# Tuning a minibinder against an HPP family protein

A phenylalanine sits on a target helix, one turn from a methionine, amid a mix of greasy and polar side chains. This patch belongs to an HPP family protein from Alteromonadaceae, the target of a 76-residue minibinder. All structures and binding outcomes here are computational predictions, not measurements.

Target sequence: MYTATDLMTTELNALSLKASIFDAIQLSKDNNIRNIPVVDDQGHLLGVISQKSLFNKTMHMLALYGTEYSVKLEQETSVKEVLETDYLTAQESTSLDDIIPLFKGNNHGCLPVIDADNKLKGFITSGNFVDFCERLLLNNQLITSPAV

Starting binder: HKLGPEEQREKNRALVAEFERDLQEFLKNGTPEQKQDAQENIDFLKRQAPYIPASQMKGILKRAFYLFKILKGNNQ

Predicted complex (target, then binder):
């Protein structure tokens, strides 16, 4: 039986609530990631930042306050202002059969994986499903090798 | 030295039109999703343009292009 631990990414680029919108923009740029988990000092999941929320917030600040002041605001505004909390989660033991409807129900293109104490353990995206399917196909060898 | 309200709006419309052309050129080989995201950004800026001082508009558009490139675009 496959579980969340068979799908999830464990190398996480998480931020804390001490992080600014500027820090989130930089992390997204430097790592080319679309969704950033936010955790407290003990690793508990507080929420997720999407590129869409981040873009929309920065554009509204820019239009309202102009370039100079909006850049200052990006550095001074907590990621709490763009934190999304209306997401579903899985646990490490959650079966693949249960993960699929949770992932489809999230509308964020991501599914955080937490433990019983709400500590962030992993993250599942569409790429993880693709990678998992690739591993299954290689292990199952449904086609003989010369016909690739 | 200060433009009247009508002159500011006309200047802002011209600047947004230039921005639209530049962004479309940047994305000429972009994905349909990138092109849709760009159009939403352009439409938002068109809605805000009447309320933005003309003296700030060019800087705002430059920053908007930068943010689009790093948050929404993977294409140069």
């Amino acid at each position: 039986m496959y579980t969340a631990t068979d799908l999830m990414t464990t190398e996480l680029n998480a931020l804390s609530l001490k992080a600014s919108i500027f820090d989130a923009i930089q992390l997204s740029k430097d790592n080319n990631i679309r969704n950033i988990p936010v955790v407290d000092d003990q690793g508990h999941l507080l929420g997720v930042i999407s590129q869409k929320s981040l873009f929309n917030k920065t554009m509204h600040m820019l239009a309202l306050y102009g370039t100079e002041y909006s850049v200052k605001l990006e550095q001074e505004t907590s990621v709490k202002e763009v934190l999304e909390t209306d997401y579903l989660t899985a646990q490490e033991s959650t079966s693949l059969d249960d993960i699929i409807p949770l992932f489809k129900g999230n509308n964020h293109g991501c599914l955080p994986v937490i433990d019983a104490d709400n500590k962030l353990k992993g993250f599942i995206t569409s790429g993880n499903f693709v990678d998992f399917c690739e591993r299954l196909l290689l292990n199952n060898q449904l086609i003989t090798s010369p016909a690739v | 030295h200060k433009l009247g309200p009508e002159e500011q709006r006309e200047k802002n419309r011209a600047l947004v039109a230039e921005f639209e052309r530049d962004l479309q050129e940047f994305l000429k080989n972009g994905t349909p999703e990138q092109k849709q995201d760009a159009q939403e950004n352009i439409d938002f800026l068109k809605r805000q343009a009447p309320y933005i001082p003309a003296s700030q508009m060019k800087g705002i558009l430059k920053r908007a292009f930068y943010l689009f490139k790093i948050l929404k675009g993977n294409n140069q």

The binder laid its second and third helices across the target's F55 and M59. Each round made substitutions in the baseline, the best binder up to that point, and was compared with it.

## The third helix and the chain's beginning

Round 1 made R63A and K72I. On the binder's third helix, R63 had lain against the target's L62 and V71 and formed a salt bridge with its E74, while K72 rested on target F55. Predicted affinity was far lower, and no reliable complex emerged. Alanine has neither arginine's reach nor its charge, a plausible cause, though K72I may have contributed.

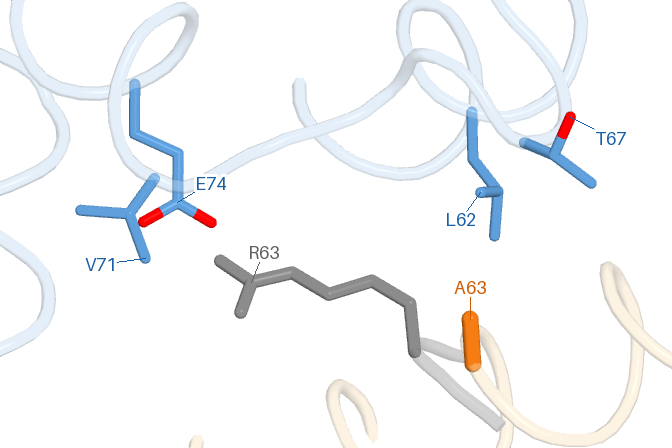
R63A near target L62, T67, V71 and E74, with the old side chain gray, the new one orange and target residues blue. Dashes in these pictures mark polar contacts in a single prediction; the description keeps to bonds found in a majority of the models.

Round 2 introduced H1Q and E6K, at the binder's tip and in its first helix, where neither residue had a lasting target contact. The variant scored above the starting design and became the baseline. Q1 just grazed the target's A63 and L64, and K6 made no stable contact, so the interface offers little explanation.

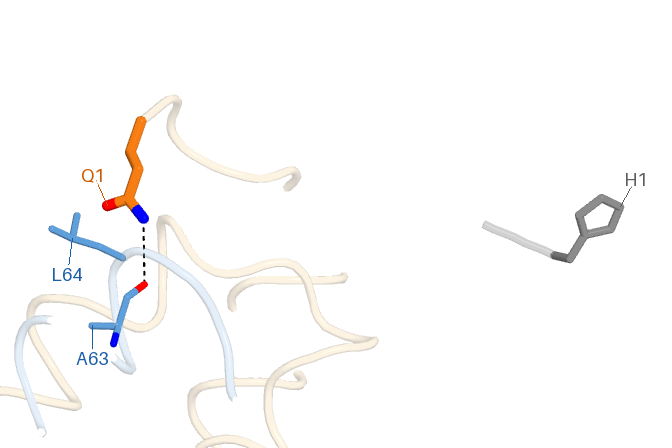
H1Q near target A63 and L64, with the old binder superposed on the new pose.

Round 3 paired L71Y with K72Q. Both old residues had touched target F55; L71 also met the target's L54 and shared a backbone hydrogen bond with its Q51. Predicted affinity was essentially unchanged, and the baseline stayed. Y71 kept those contacts and added packing on Q51, which Q72 only brushed. Binder N74 gained the target's N32, but the backbone hydrogen bonds from binder G59 and I60 to target T67 disappeared. Gains and losses may have cancelled.

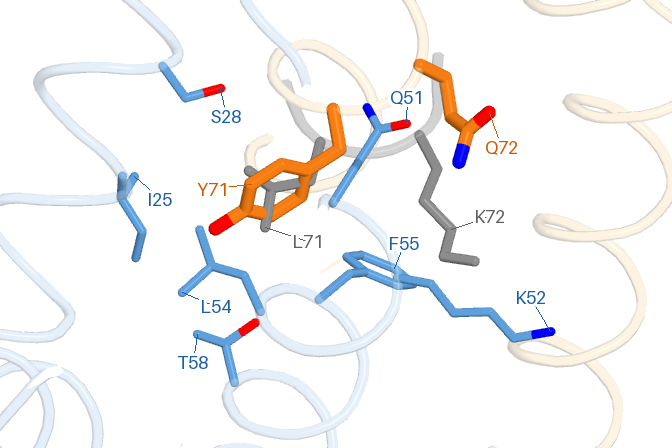
L71Y and K72Q beside target Q51, L54 and F55.

## Along the two contact helices

In round 4 came F44W and I70Q. F44, on the second helix, had covered the target's M59, H60 and A63, and I70 had leaned on its K29. The pair was predicted to bind more weakly and could not be placed with confidence. Tryptophan may have been too bulky, or glutamine a poor partner for lysine's hydrocarbon stem.

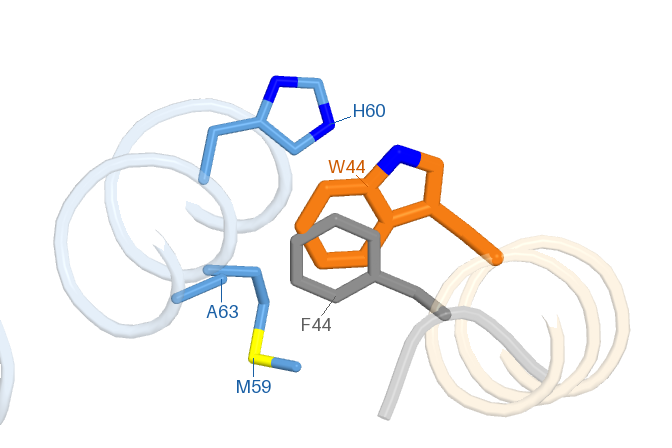
F44W beside target M59, H60 and A63.

Round 5 combined L67M, at a third-helix leucine touching target I25, with N75Y, at a tail residue skimming target N32. The variant scored far below the baseline, without a dependable pose. Methionine is hydrophobic but longer and more flexible than leucine, so shape may have mattered; the tyrosine's share is unknown.

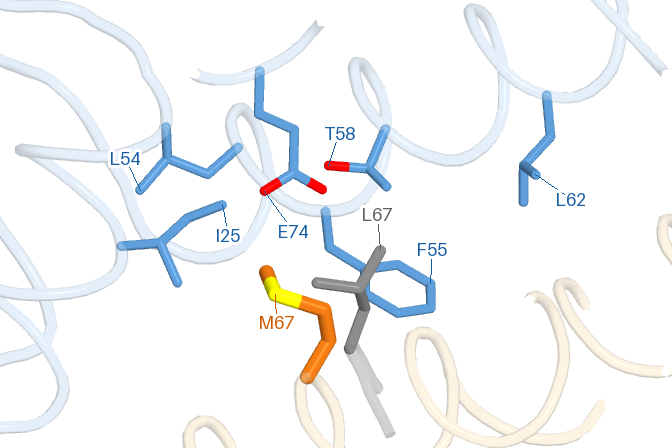
L67M among target I25, F55, T58 and L62.

Round 6 made L45V and I52T. The second helix's L45 had rested on target M59, and the loop residue I52 had lightly touched target A63. Predicted affinity was lower. Neither replacement held a contact, and the backbone bonds to target T67 were lost. Valine was probably too short to reach the methionine.

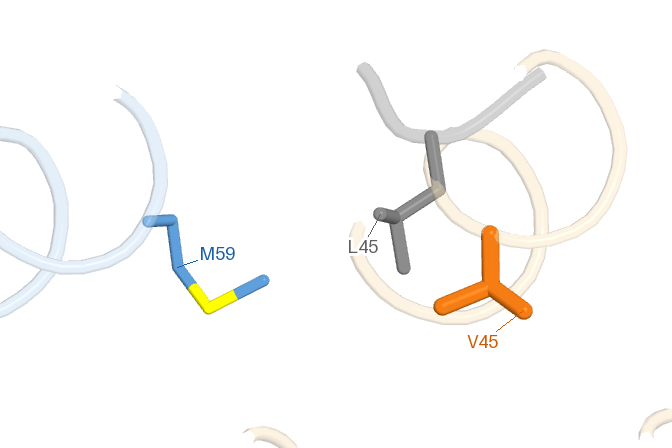
L45V near target M59.

Round 7 brought F44D and R63E, replacing the ring over target M59, H60 and A63 and the arginine paired with target E74. The design was predicted to bind far more weakly, with no credible pose. Either change could explain this: aspartate puts charge on a largely nonpolar patch, and glutamate would repel E74.

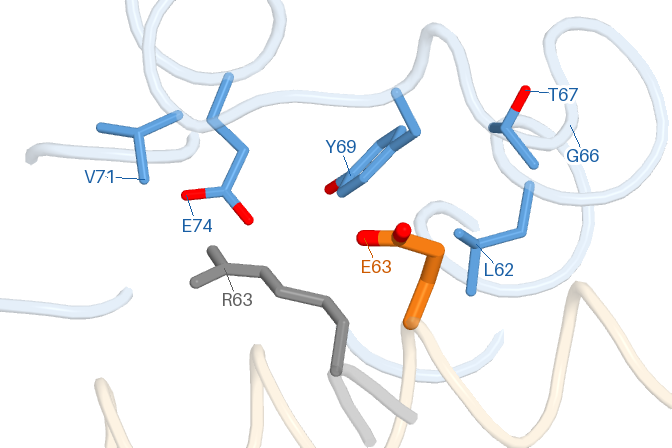
R63E near target L62, V71 and E74.

Round 8 tried N41Q and I60K. N41, on the second helix, had touched target F55. I60, early in the third, had nestled against the target's L62 and G66 while its backbone bonded to T67. Predicted affinity was much lower and the placement uncertain. A charged lysine likely suited that nonpolar spot poorly, although its effect was not isolated.

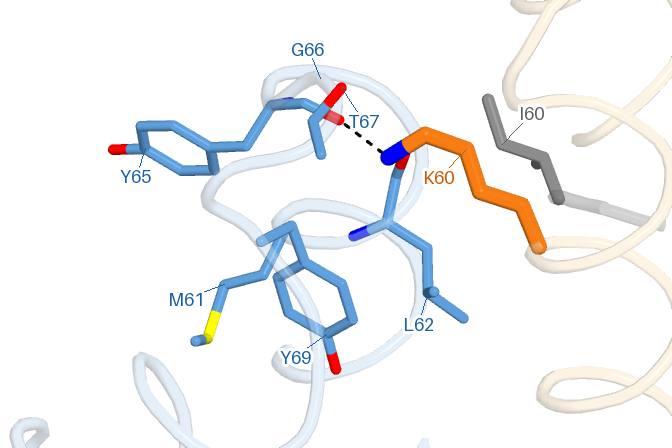
I60K beside target L62, G66 and T67.

Round 9 made N41I, at the asparagine on target F55, and G59N, at the glycine whose backbone bonded to target T67. The variant scored level with the baseline and was not kept. I41 reached both F55 and M59 of the target, and binder L67 replaced L45 against that methionine, but N59 only grazed T67. Added hydrophobic contact may have offset the missing bond.

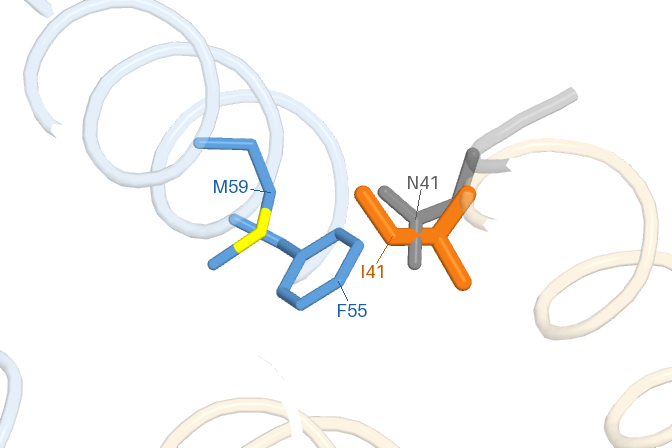
N41I beside target F55 and M59.

Round 10 changed the second helix with L45I and Q48W, where the old residues had met target M59 and A63, respectively. Predicted affinity came out lower. I45 still touched M59, and W48 spread over the target's A63 and L64, yet the backbone bonds to its T67 were gone. The large ring may have nudged the binder out of position.

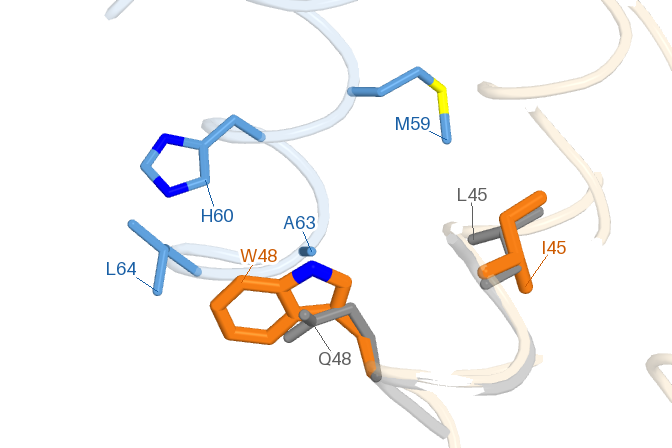
Q48W and L45I near target M59, H60, A63 and L64.

## Around the target's F55 and the flanks of the site

Round 11 introduced F68Y and K72L, a turn apart on the third helix, where both old residues lay on target F55. This design was predicted to bind far more tightly and became the baseline. Both replacements kept F55, and Y68 also reached target M59. Binder D37 gained a salt bridge with target K52, and N41 moved from F55 to M59, while L45 and L71 lost packing on target M59 and L54, respectively. Leucine plausibly suits an aromatic neighbor better than lysine does, but neither substitution can claim the gain alone.

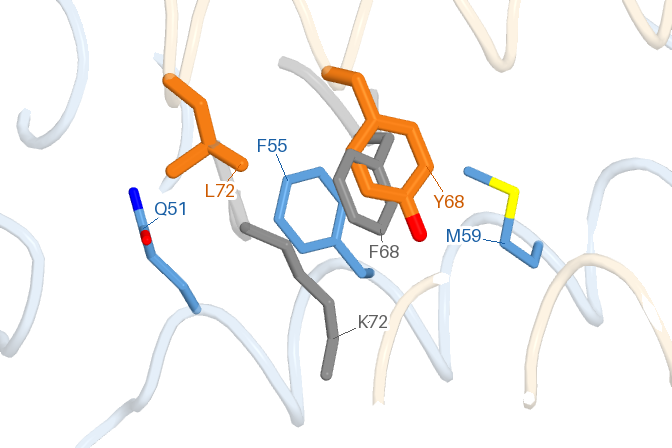
K72L and F68Y near target Q51, F55 and M59, with the old binder superposed on the new pose.

Round 12 made Q34A, at a second-helix residue grazing target R34, and R63Y, at the arginine spanning target L62, T67, V71 and E74. It scored far below the new baseline and yielded no trustworthy complex. Tyrosine offers bulk but no positive charge, again suggesting that the salt bridge mattered.

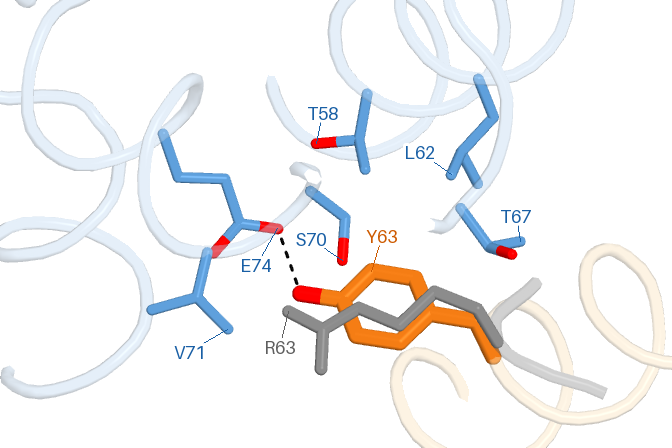
R63Y near target L62, T67, V71 and E74.

Round 13 paired E33H with N41Y on the second helix. E33 had brushed target N107, and N41 had sat on target M59. The variant was predicted to bind more weakly. H33 held no contact, while Y41 lay on the target's F55 and N56. Binder Y66 gained a hydrogen bond to target K29, and L45 and L67 found new packing, although I52 left target A63. These mostly added contacts do not explain the decline.

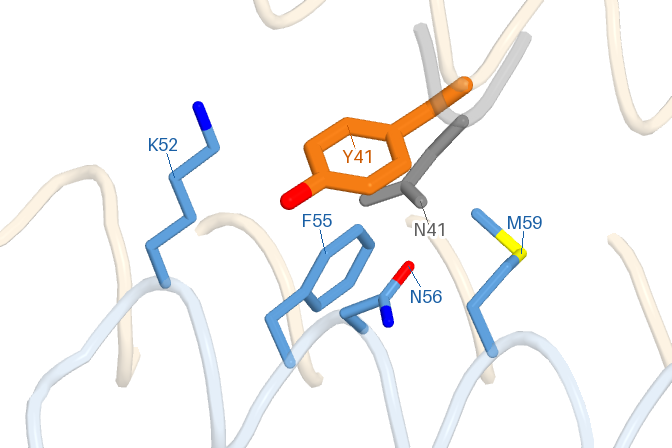
N41Y among target K52, F55, N56 and M59.

Round 14 tested F44R and I52A, replacing the ring on target M59, H60 and A63 and the loop residue also touching A63. Predicted affinity was far lower. R44 merely skimmed A63, and A52 made no lasting contact. Binder Q48 lost A63 too, and E33 took over from D37 in pairing with target K52. Uncovering the nonpolar patch was the likely cost.

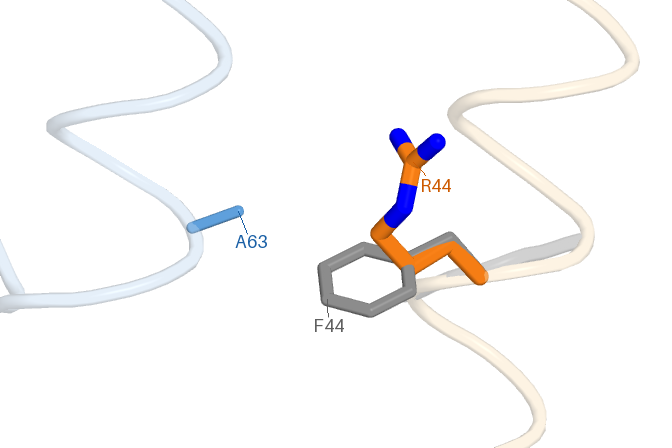
F44R near target A63, with the old binder superposed on the new pose.

Round 15 made Q56F and L67M on the third helix. Q56 had been in slight contact with target G66, and L67 now rested on target T58. The pair scored well below the baseline, with no convincing pose. That methionine had now fared badly with different partners casts suspicion on it.

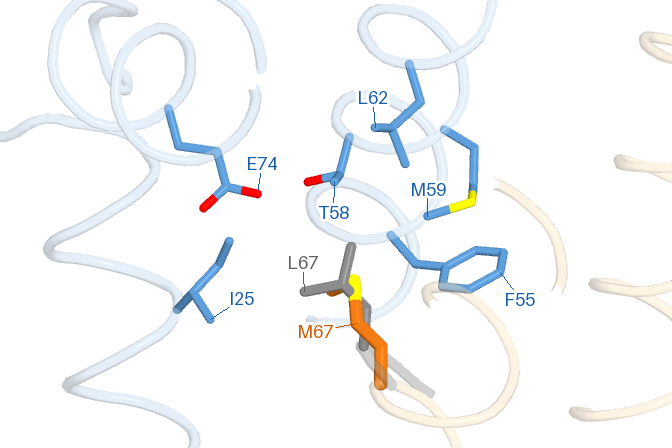
L67M among target I25, F55, T58 and M59.

Round 16 combined I60V, at the isoleucine against target L62, G66 and T67, with Q76A at the binder's free end. Predicted binding was much weaker. V60 packed only on L62, and A76 stayed clear of the target. Binder L67 traded target T58 for F55, and N41 and L71 gained packing. Valine is just one carbon smaller, but that may have left this corner underfilled.

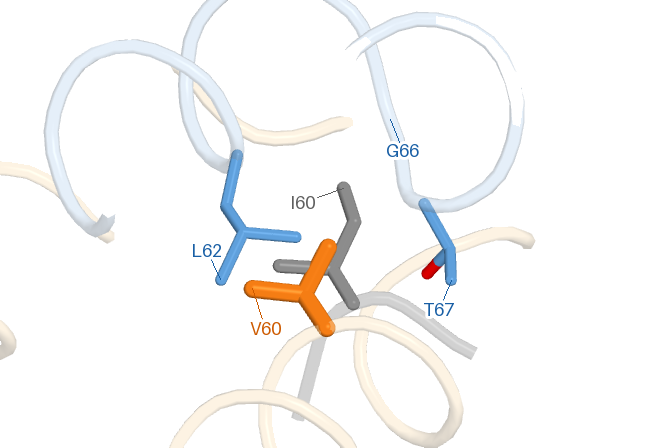
I60V beside target L62, G66 and T67.

Round 17 made L67I and L71F. L67 had touched target T58; L71 had touched target F55 and bonded through the backbone to Q51. The variant scored far below the baseline, and its pose was unreliable. Since a ring at binder position 71 had been tolerated in round 3, isoleucine's branch near the backbone is the likelier problem.

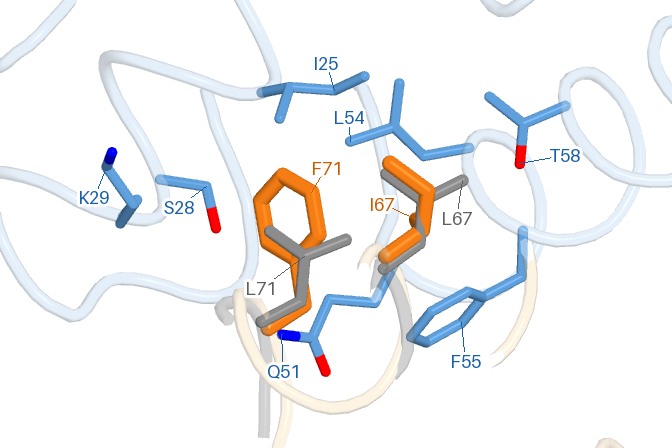
L71F and L67I near target L54, F55 and T58, with the variant superposed on the earlier design's pose.

## Around the target's M59

Round 18 brought A64I, at a small third-helix residue against target M59, and Q76Y, at the uncontacted terminus. Predicted affinity was far lower. I64 reached target F55 as well as M59, neighbors gained packing, and Y76 remained free. However, binder G59, I60 and R63 all lost contacts with target T67. The extra bulk may have levered the start of the helix away.

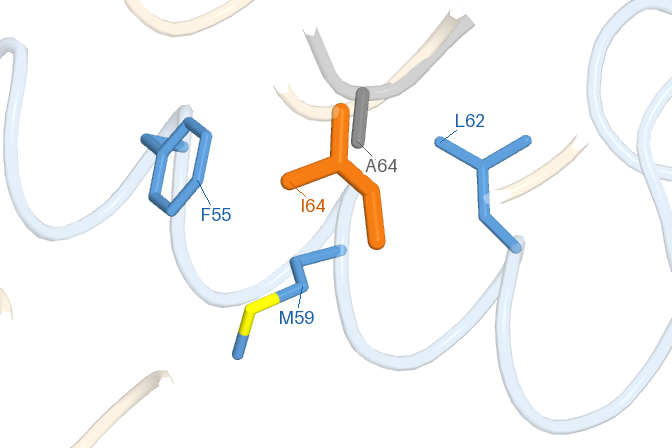
A64I beside target F55, M59 and L62.

Round 19 made L45W and Q56E. In this baseline, L45 only skimmed the target's M59 and A63, and Q56 its G66. The variant scored above the baseline and replaced it. W45 settled on target M59, L62 and A63, while E56 still just grazed G66. Binder N41 returned from M59 to F55, L67 and L71 gained packing, and D37 and I52 lost some. The broad ring probably filled space that smaller side chains could not, though Q56E may have helped.

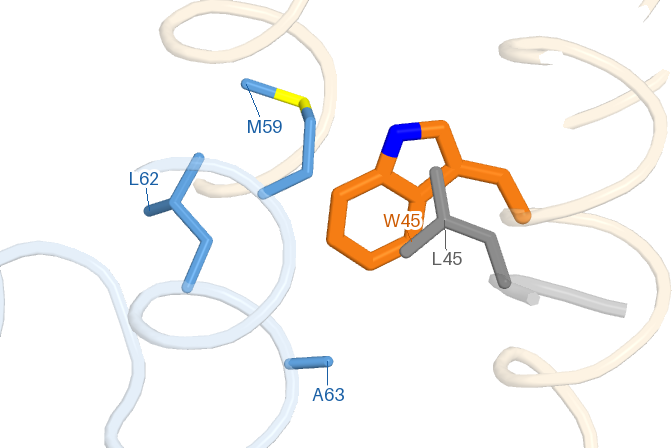
L45W beside target M59, L62 and A63.

## What the target asks of a binder

The round 19 design was the best overall. It carried H1Q, E6K, F68Y, K72L, L45W and Q56E, had a confidently modelled interface, and was predicted to bind far more tightly than the starting design.

Final binder: QKLGPKEQREKNRALVAEFERDLQEFLKNGTPEQKQDAQENIDFWKRQAPYIPASEMKGILKRAFYLYKILLGNNQ

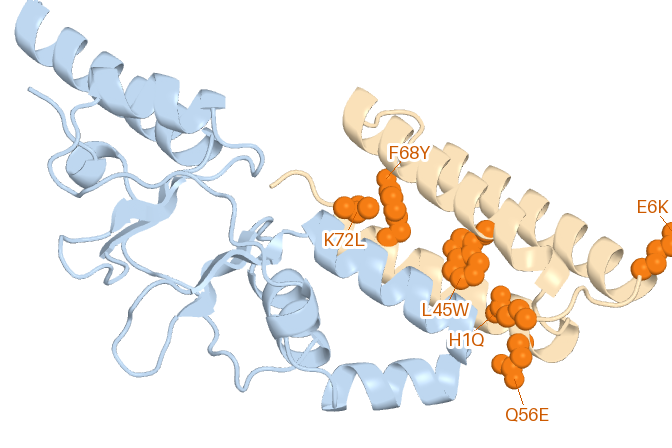
The final complex, with the target pale blue, the binder pale orange and side chains that differ from the start as orange spheres.

Substitutions came in pairs, so single-position preferences remain inferences. The predictions favor close hydrophobic cover of the target's F55, M59, L62 and A63. On the binder's second helix, that meant phenylalanine at 44 and tryptophan at 45. On the third, it meant isoleucine at 60, a small alanine at 64, tyrosine at 68, and leucines at 67, 71 and 72, with some latitude at 71.

Around this core, the models favor binder R63 paired with target E74, and backbone hydrogen bonds from binder G59 and I60 to target T67. In the final model, binder D37 and E40 also paired with target K52, and E33 with target R34.

The predictions argue against charge at binder positions 44 and 60, replacing R63, reshaping L67, shrinking 45 or 60, and crowding 64. Extra bulk looked most useful where a side chain had fallen short of the target, and costly where it came with the loss of existing contacts.